A minibinder for a Rhizobium MEKHLA domain

How does a small helical protein hold a surface that is part helix and part glycine-rich loop? This site, on a MEKHLA domain-containing protein from an unclassified Rhizobium, mixes greasy side chains with charges and backbone groups, and any polar group that a binder buries needs a partner to replace the water it loses. Every structure and outcome here is computed, and none rests on a binding measurement.

Target: MRTELPEPTGLAIDPEFFKLLMGSFLRLVGRPLLEMGNGQSFGPDSLYRSTSTVILAHDTAPDPRFIYANIAAQQRFEYAWDEFIGMPSRLSAEAPDRAERQSLLEAVEHQGFIADYRGIRVKKSGKRFWMEHGVVWQLIDEAGDRHGQAAAFSSWTDL

Starting binder, 69 residues: QRRKTRRERRQERQAAKLRRAALYIYRNRGNFSPAELEVYISFFKDHASYTDNAEVVAAIRRFMLRFRQ

Backbone model:
């Protein structure tokens, strides 16, 4: 069973991905993603080790696959890093109706993000929960190149 | 009068968002560690070099100087 939390690898420790994720949020959403207020350092490890804010990201493939999931995400969804990375992102959510999904995609494409998003998510166990007040944003670097899409939330309602 | 490009409009929206974020962080600076403030200040400095709007650049830089005090 891959429920262990091994040493962080890949994008979990990548300073360029940290810059992309934090910077894209600042540029599109207009506020800091994290407001931790403690510690003597702040970098990729701070983002990865957060247990209060779930942070996920997937790539730009037609059937997008996860490329990042911090500790909070791994705990909330019950997937370890090596189970999460490469998994189709669609498997972690219930499909909304087509009109609702289209509206979400249009908002993200138009302004690059949507906030206060509520959606049903599915854990490895099959248990469901409402993601509350989620933010979904495009991972667009300073040159304008798109690298994926990220989501963050700090509250949920178990079903 | 020259019509703004799609790139210029995108940069202006991003600069406005960064100004909003800078104001938020300044007002709530007690909620951030010094290390956090340094990281966010570096993001503002990086972005200020990309926009062509001089008034937006000046406003961002003026707010960022407050984090140096």
């Amino acid at each position: 069973m891959r429920t262990e939390l091994p040493e962080p690898t890949g994008l979990a420790i990548d300073p360029e991905f940290f810059k992309l994720l934090m910077g894209s949020f600042l540029r599109l959403v207009g506020r800091p993603l994290l407001e931790m207020g403690n510690g003597q350092s702040f970098g990729p490890d701070s983002l990865y080790r957060s247990t209060s804010t779930v942070i996920l990201a997937h790539d730009t493939a037609p059937d997008p696959r996860f490329i990042y999931a911090n500790i909070a995400a791994q705990q909330r969804f019950e997937y370890a890093w090596d189970e999460f990375i490469g998994m189709p992102s669609r498997l972690s959510a219930e499909a909304p109706d087509r009109a609702e999904r289209q509206s979400l995609l249009e908002a993200v494409e138009h302004q690059g993000f949507i906030a206060d998003y509520r959606g049903i998510r599915v854990k490895k166990s099959g248990k469901r929960f409402w993601m509350e007040h989620g933010v979904v944003w495009q991972l667009i670097d300073e040159a304008g190149d798109r690298h994926g899409q990220a989501a963050a939330f700090s509250s949920w309602t178990d079903l | 009068q020259r019509r703004k490009t799609r790139r210029e409009r995108r940069q202006e929206r991003q600069a406005a968002k960064l100004r909003r974020a800078a104001l938020y962080i300044y007002r709530n600076r007690g909620n951030f560690s010094p290390a956090e403030l340094e990281v966010y200040i570096s993001f503002f400095k990086d972005h200020a070099s990309y926009t062509d709007n001089a008034e937006v650049v000046a406003a961002i830089r003026r707010f960022m100087l407050r984090f140096r005090q």

The binder meets the site with its first two helices and the loop between them. Each mutant is made from, and compared with, the best design so far, called the parent. Swaps are always in the binder.

Mutant 1. Phenylalanine 32 to leucine is paired with alanine 35 to leucine. Phe32, in the binder's loop, rests on target Pro32 and Glu35, while Ala35, in helix 2, touches target Ser41. The mutant underperforms in silico and is set aside. The binder shifts: its Leu35 reaches target Pro15, Phe18, Lys19 and Pro44, its Leu32 only grazes the surface, and helix 1 loses contacts with target Arg27 and Leu28. The new packing apparently fails to repay those losses.

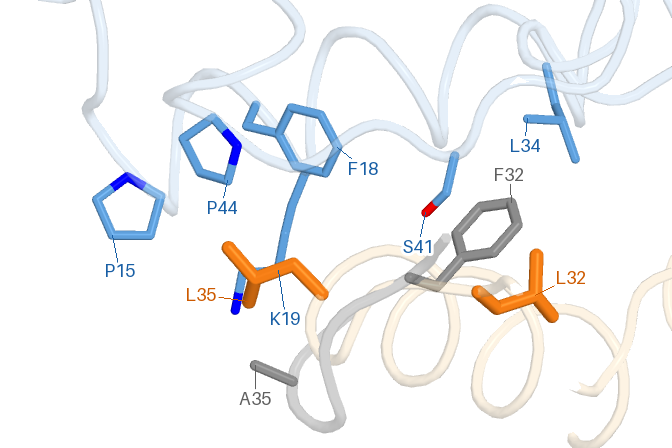
Phenylalanine 32 and alanine 35 to leucine near target Phe18, Leu34 and Ser41, with the old binder laid onto the new pose (old side chains gray, new ones orange, target residues blue). Here and below, any dashes link polar atoms that lie close in one sampled model; some don't hold up in repeat predictions, and the text doesn't count them.

Mutant 2. Helix 1 receives leucine 18 to valine and tyrosine 24 to glutamate. Leu18 packs against target Leu26 and Arg27; Tyr24 covers target Pro32 and hydrogen-bonds to target Glu35. Predicted binding is far weaker, and no reliable pose emerges. Valine may be too short, or the new carboxylate may repel target Glu35.

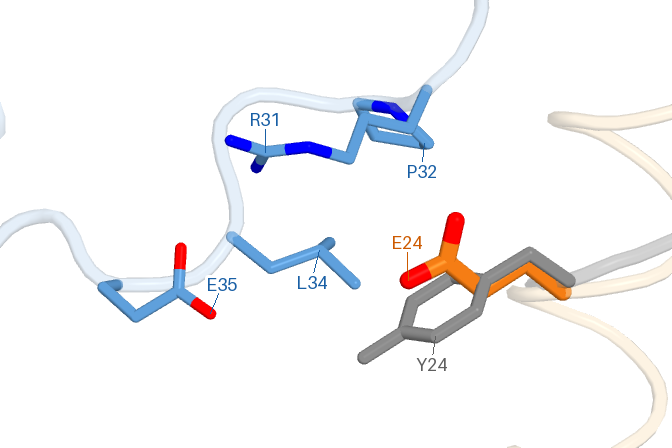
Tyrosine 24 to glutamate, with target Pro32 and Glu35.

Mutant 3. The swap is glutamine 14 to glutamate, where helix 1 lies against target Arg27. Computed binding goes up, and this mutant becomes the parent. Glu14 keeps the contact, while binder Arg10 gains hydrogen bonds to the backbone of target Glu142 and Ala143 and touches target Gly144. A negative charge of the same reach plausibly suits the arginine, though no salt bridge appears in this model.

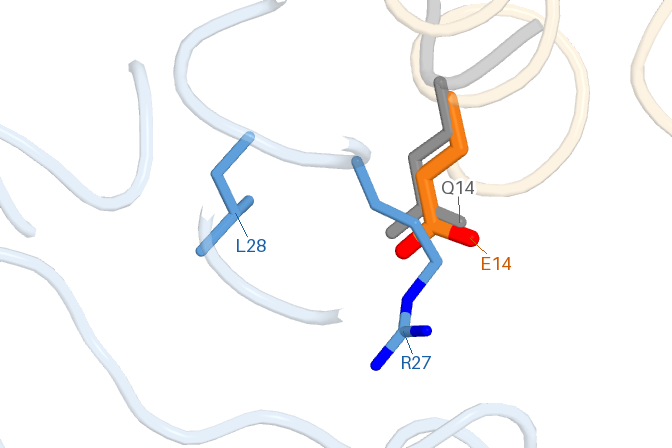
Glutamine 14 to glutamate, with target Arg27 and Leu28.

Mutant 4. Serine 33 to glutamine accompanies glutamate 36 to arginine. Ser33 touches target Gly37 and Asn38. Glu36 hydrogen-bonds to the backbone of target Met36 and Gly37 and packs against target Met36 and Phe42. The pair comes out far behind in the prediction, without a dependable pose. Both replacements are larger and may crowd this target loop.

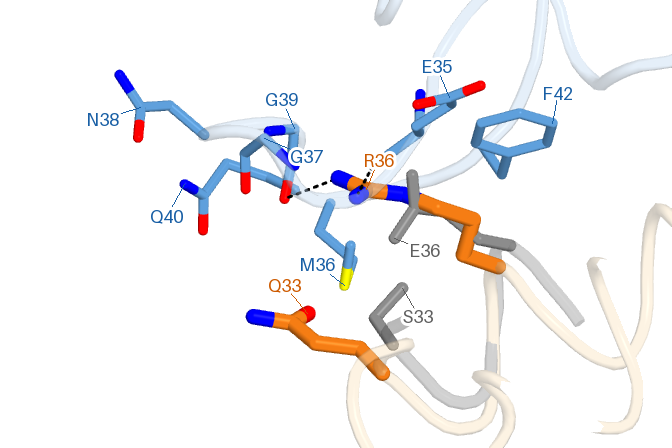
Serine 33 to glutamine and glutamate 36 to arginine, with target Met36, Gly37, Asn38 and Phe42.

Mutant 5. Glutamate 14 to aspartate shortens the side chain lying on target Arg27. Computed binding goes down sharply. Asp14 finds no lasting contact and binder Leu18 loses target Leu26, although binder Asp46 gains a salt bridge to target Lys19. Since the charge is unchanged, reach probably matters here.

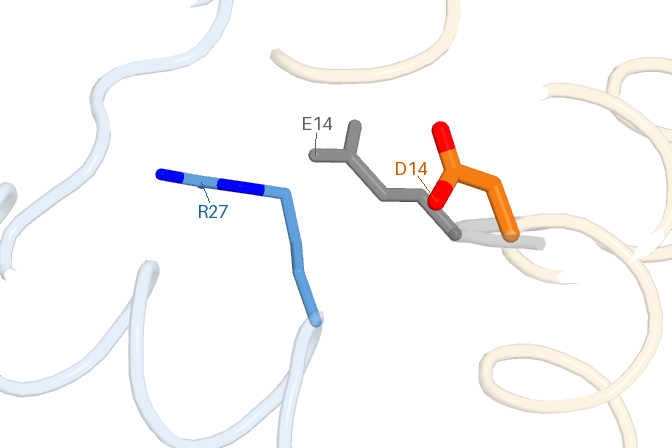
Glutamate 14 to aspartate, with target Arg27.

Mutant 6. Arginine 20 to glutamine comes with glutamate 36 to methionine. Arg20 only brushes target Gly30, and Glu36 bonds to the target loop's backbone. Predicted binding is about the same, so the parent stays. Gln20 settles against target Gly30, and the new methionine packs on target Leu34, Glu35 and Phe42. That packing may roughly offset the lost hydrogen bonds and binder Ser33's lost contacts with the loop.

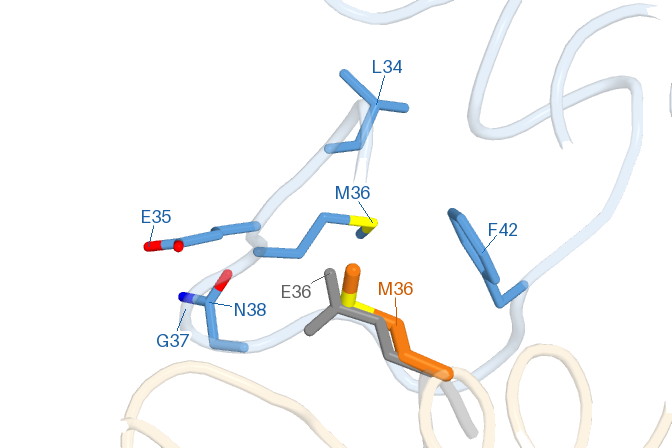
Glutamate 36 to methionine, with target Leu34, Glu35 and Phe42.

Mutant 7. Phenylalanine 32 to tyrosine and phenylalanine 43 to tyrosine each add a hydroxyl. Phe32 sits on target Pro32 and Glu35, and Phe43 lies across Lys19, Met22, Gly23 and Leu26 of the target helix. The mutant underperforms badly in silico and yields no trustworthy pose. Burying a hydroxyl without a partner could be the cost, at either ring.

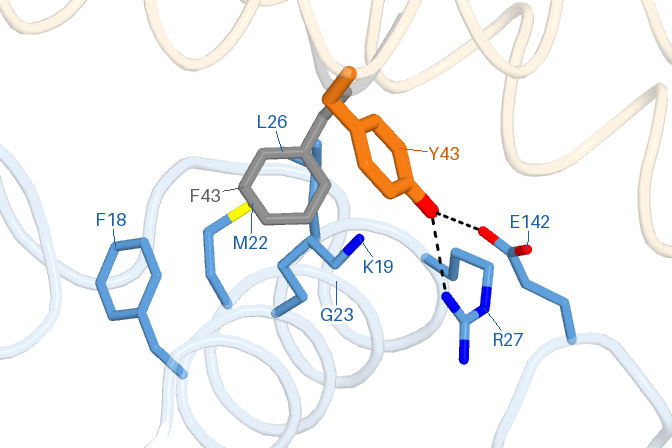
Phenylalanine 43 to tyrosine, with target Lys19, Met22, Gly23 and Leu26.

Mutant 8. Glutamate 14 to lysine joins isoleucine 25 to threonine. The old residues touch target Arg27 and Pro32, respectively. Predicted binding is much weaker, and the pose is uncertain. Lysine would bring like charges together, and threonine offers the proline less nonpolar surface; either could be responsible.

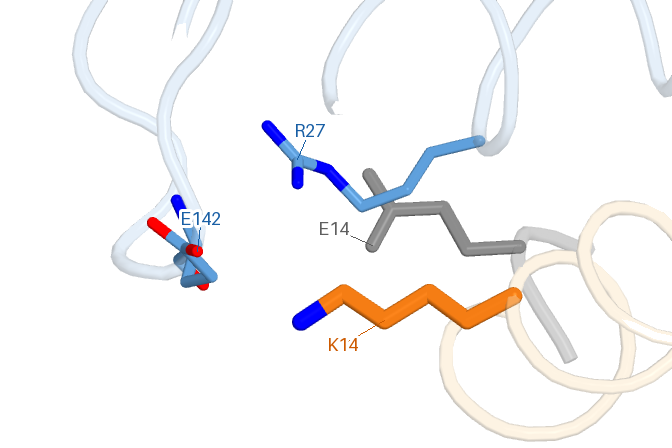
Glutamate 14 to lysine, laid onto the parent's pose, with target Arg27 and Glu142.

Mutant 9. The swaps are lysine 17 to arginine and arginine 20 to tyrosine. Lys17 runs along target Arg27, Leu28 and Gly30 and hydrogen-bonds to the Leu28 backbone, while Arg20 hardly meets that glycine. Computed binding falls steeply, leaving no convincing pose. The end of the target helix may not accommodate a broader guanidinium group or an aromatic ring.

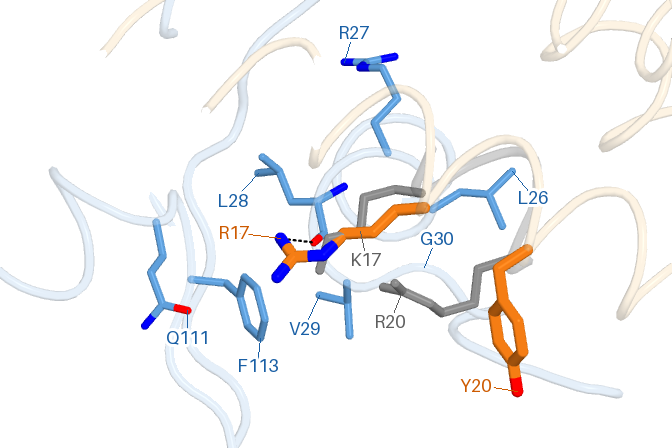
Lysine 17 to arginine and arginine 20 to tyrosine, with target Arg27, Leu28 and Gly30.

Mutant 10. Alanine 35 to serine adds a hydroxyl to the methyl group that touches target Ser41. In the prediction this mutant comes out far behind, with no reliable pose. Serine is more polar and favors helices less, but the modest contact does not explain so large a loss.

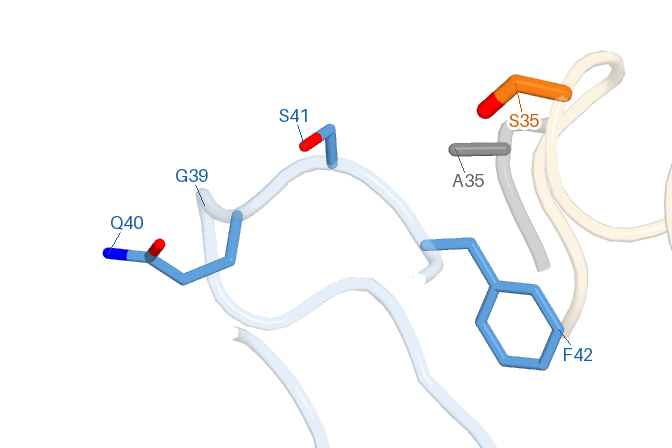
Alanine 35 to serine, with target Gln40, Ser41 and Phe42.

Mutant 11. Arginine 20 to glutamine, beside target Gly30, is now paired with isoleucine 60 to leucine, in helix 3 and without steady target contact. The mutant outperforms the parent in silico and replaces it. Gln20 hydrogen-bonds to the backbone of target Gly30, while binder Lys17 loses its bond to target Leu28. Leu60 stays off the target but might steady the binder's helix. Neither swap can claim the gain alone.

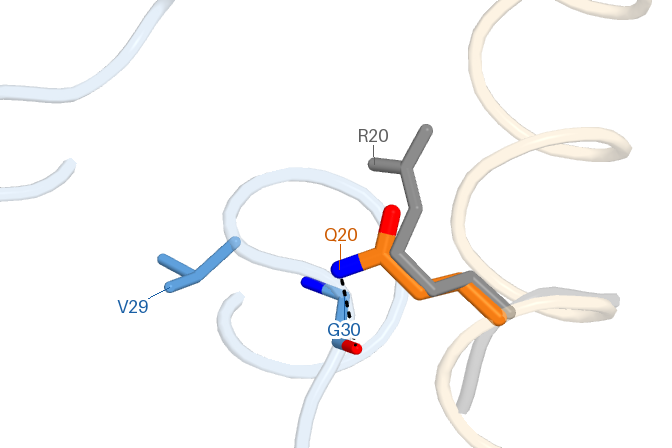
Arginine 20 to glutamine, with target Val29 and Gly30.

Mutant 12. Glutamate 36 to methionine is combined with lysine 45 to glutamate, both in helix 2. Glu36 bonds to the backbone of target Met36 and Gly37; Lys45 has no regular target partner. Predicted binding is stronger, and both swaps are carried forward. The methionine packs against target Leu34, Glu35, Met36 and Phe42, and binder Phe43 reaches target Arg27, although binder Gln20 and Asn31 lose hydrogen bonds. Nonpolar packing may help, but mutant 6 had this methionine without gaining, so Glu45, still off the target, or the inherited Leu60 may contribute.

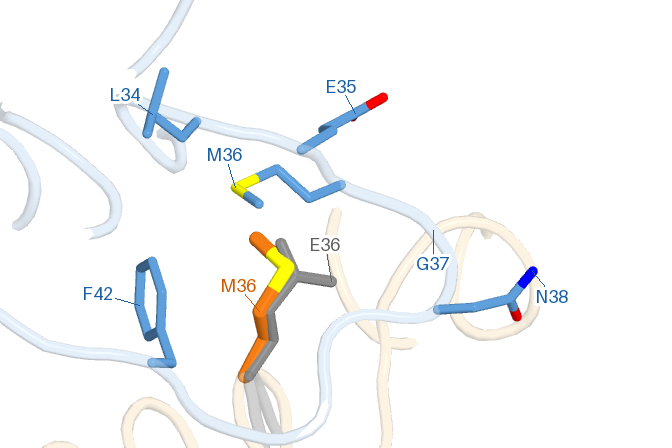
Glutamate 36 to methionine, with target Leu34, Glu35, Met36 and Phe42.

Mutant 13. Phenylalanine 32 to tryptophan and alanine 35 to threonine enlarge the residues on target Pro32 and Glu35 and on target Ser41, respectively. Computed binding drops a long way. Trp32 keeps the same partners and Thr35 adds a hydrogen bond to the backbone of target Gln40, but binder Phe43 loses target Arg27. The contacts explain little, though every mutant that replaces Ala35 has fared worse.

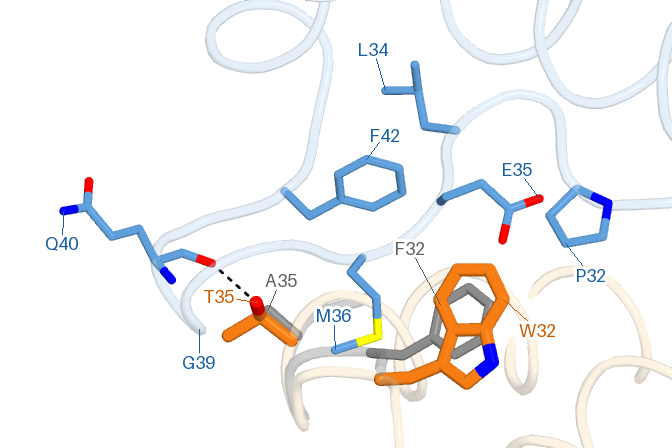
Phenylalanine 32 to tryptophan and alanine 35 to threonine, with target Pro32, Glu35 and Gln40.

Mutant 14. Glutamate 14 to leucine goes with glutamine 20 to threonine. In this parent, Glu14 forms a salt bridge with target Arg27, and Gln20 just skims target Gly30. The pair underperforms by a wide margin in silico. Leu14 still touches the arginine but cannot pair with its charge, and binder Arg10 loses contacts with target Glu142 and Gly144. Thr20 remains peripheral, so the missing carboxylate is the likelier cause.

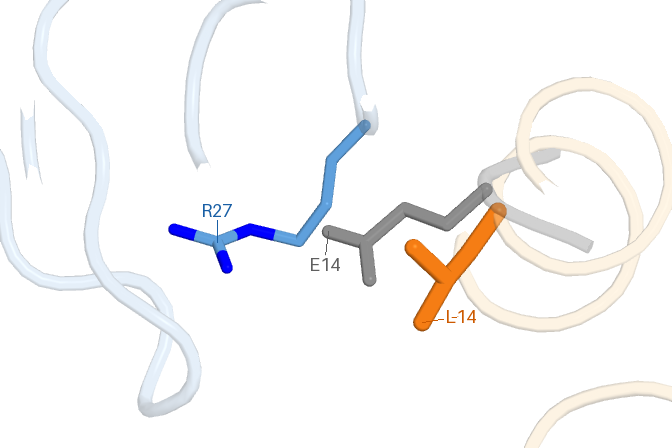
Glutamate 14 to leucine, with target Arg27.

Mutant 15. Valine 39 to tyrosine alters a helix 2 residue that touches target Phe42. The prediction comes out about level, and the parent is retained. Tyr39 also reaches target Phe18 and Met22, but binder Tyr40 loses target Phe42. The ring seems to redistribute packing without improving it.

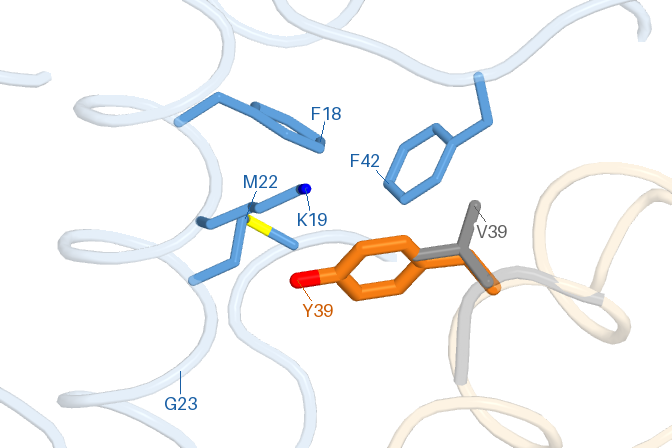
Valine 39 to tyrosine, with target Phe18, Met22 and Phe42.

Mutant 16. Lysine 17 to leucine is made with methionine 36 to isoleucine. Lys17 lies along target Arg27, Leu28 and Gly30, and the methionine spans target Leu34 to Met36 and Phe42. Predicted binding is far weaker. Leu17 keeps the same neighbors, but Ile36 trades target Leu34 and Glu35 for Gly37, and binder Tyr40 loses target Phe42. A branched side chain may fit this loop poorly, though losing the lysine's charge could also count.

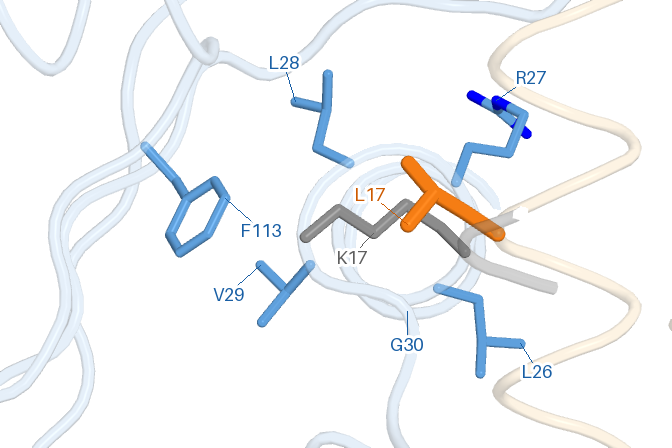
Lysine 17 to leucine, with target Arg27, Leu28 and Gly30.

The best design overall is mutant 12, which comes out far ahead of the start in the prediction and has a confidently modelled interface. It carries Glu14, Gln20, Met36, Glu45 and Leu60.

Final binder: QRRKTRRERRQEREAAKLRQAALYIYRNRGNFSPAMLEVYISFFEDHASYTDNAEVVAALRRFMLRFRQ

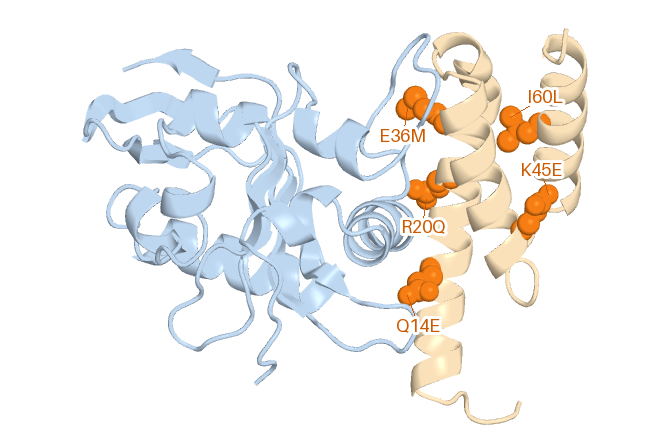
The final complex, with the target pale blue, the binder pale orange and side chains that differ from the start as orange spheres.

The predictions favor a nonpolar center with well-placed polar groups around it. Binder Leu18, Tyr40 and Phe43 cover target Leu26, while Tyr24, Ile25, Phe32 and Tyr40 gather around target Pro32. At the edges, binder Glu14 pairs with target Arg27, Tyr24 hydrogen-bonds to target Glu35, and Arg10 bonds to the backbone of target Glu142 and Ala143. Binder Ala21 and Tyr40 meet the target loop's backbone at Gly30 and Leu34.

Single swaps give the firmest guidance for the binder: a long acidic side chain at 14, alanine rather than serine at 35, and either valine or tyrosine at 39. Paired swaps more tentatively favor lysine at 17, glutamine at 20, phenylalanine at 32 and 43, and an unbranched methionine or glutamate at 36. The predictions argue against shortening residue 14 or removing its negative charge, enlarging residue 35, and making the central contacts smaller or more polar.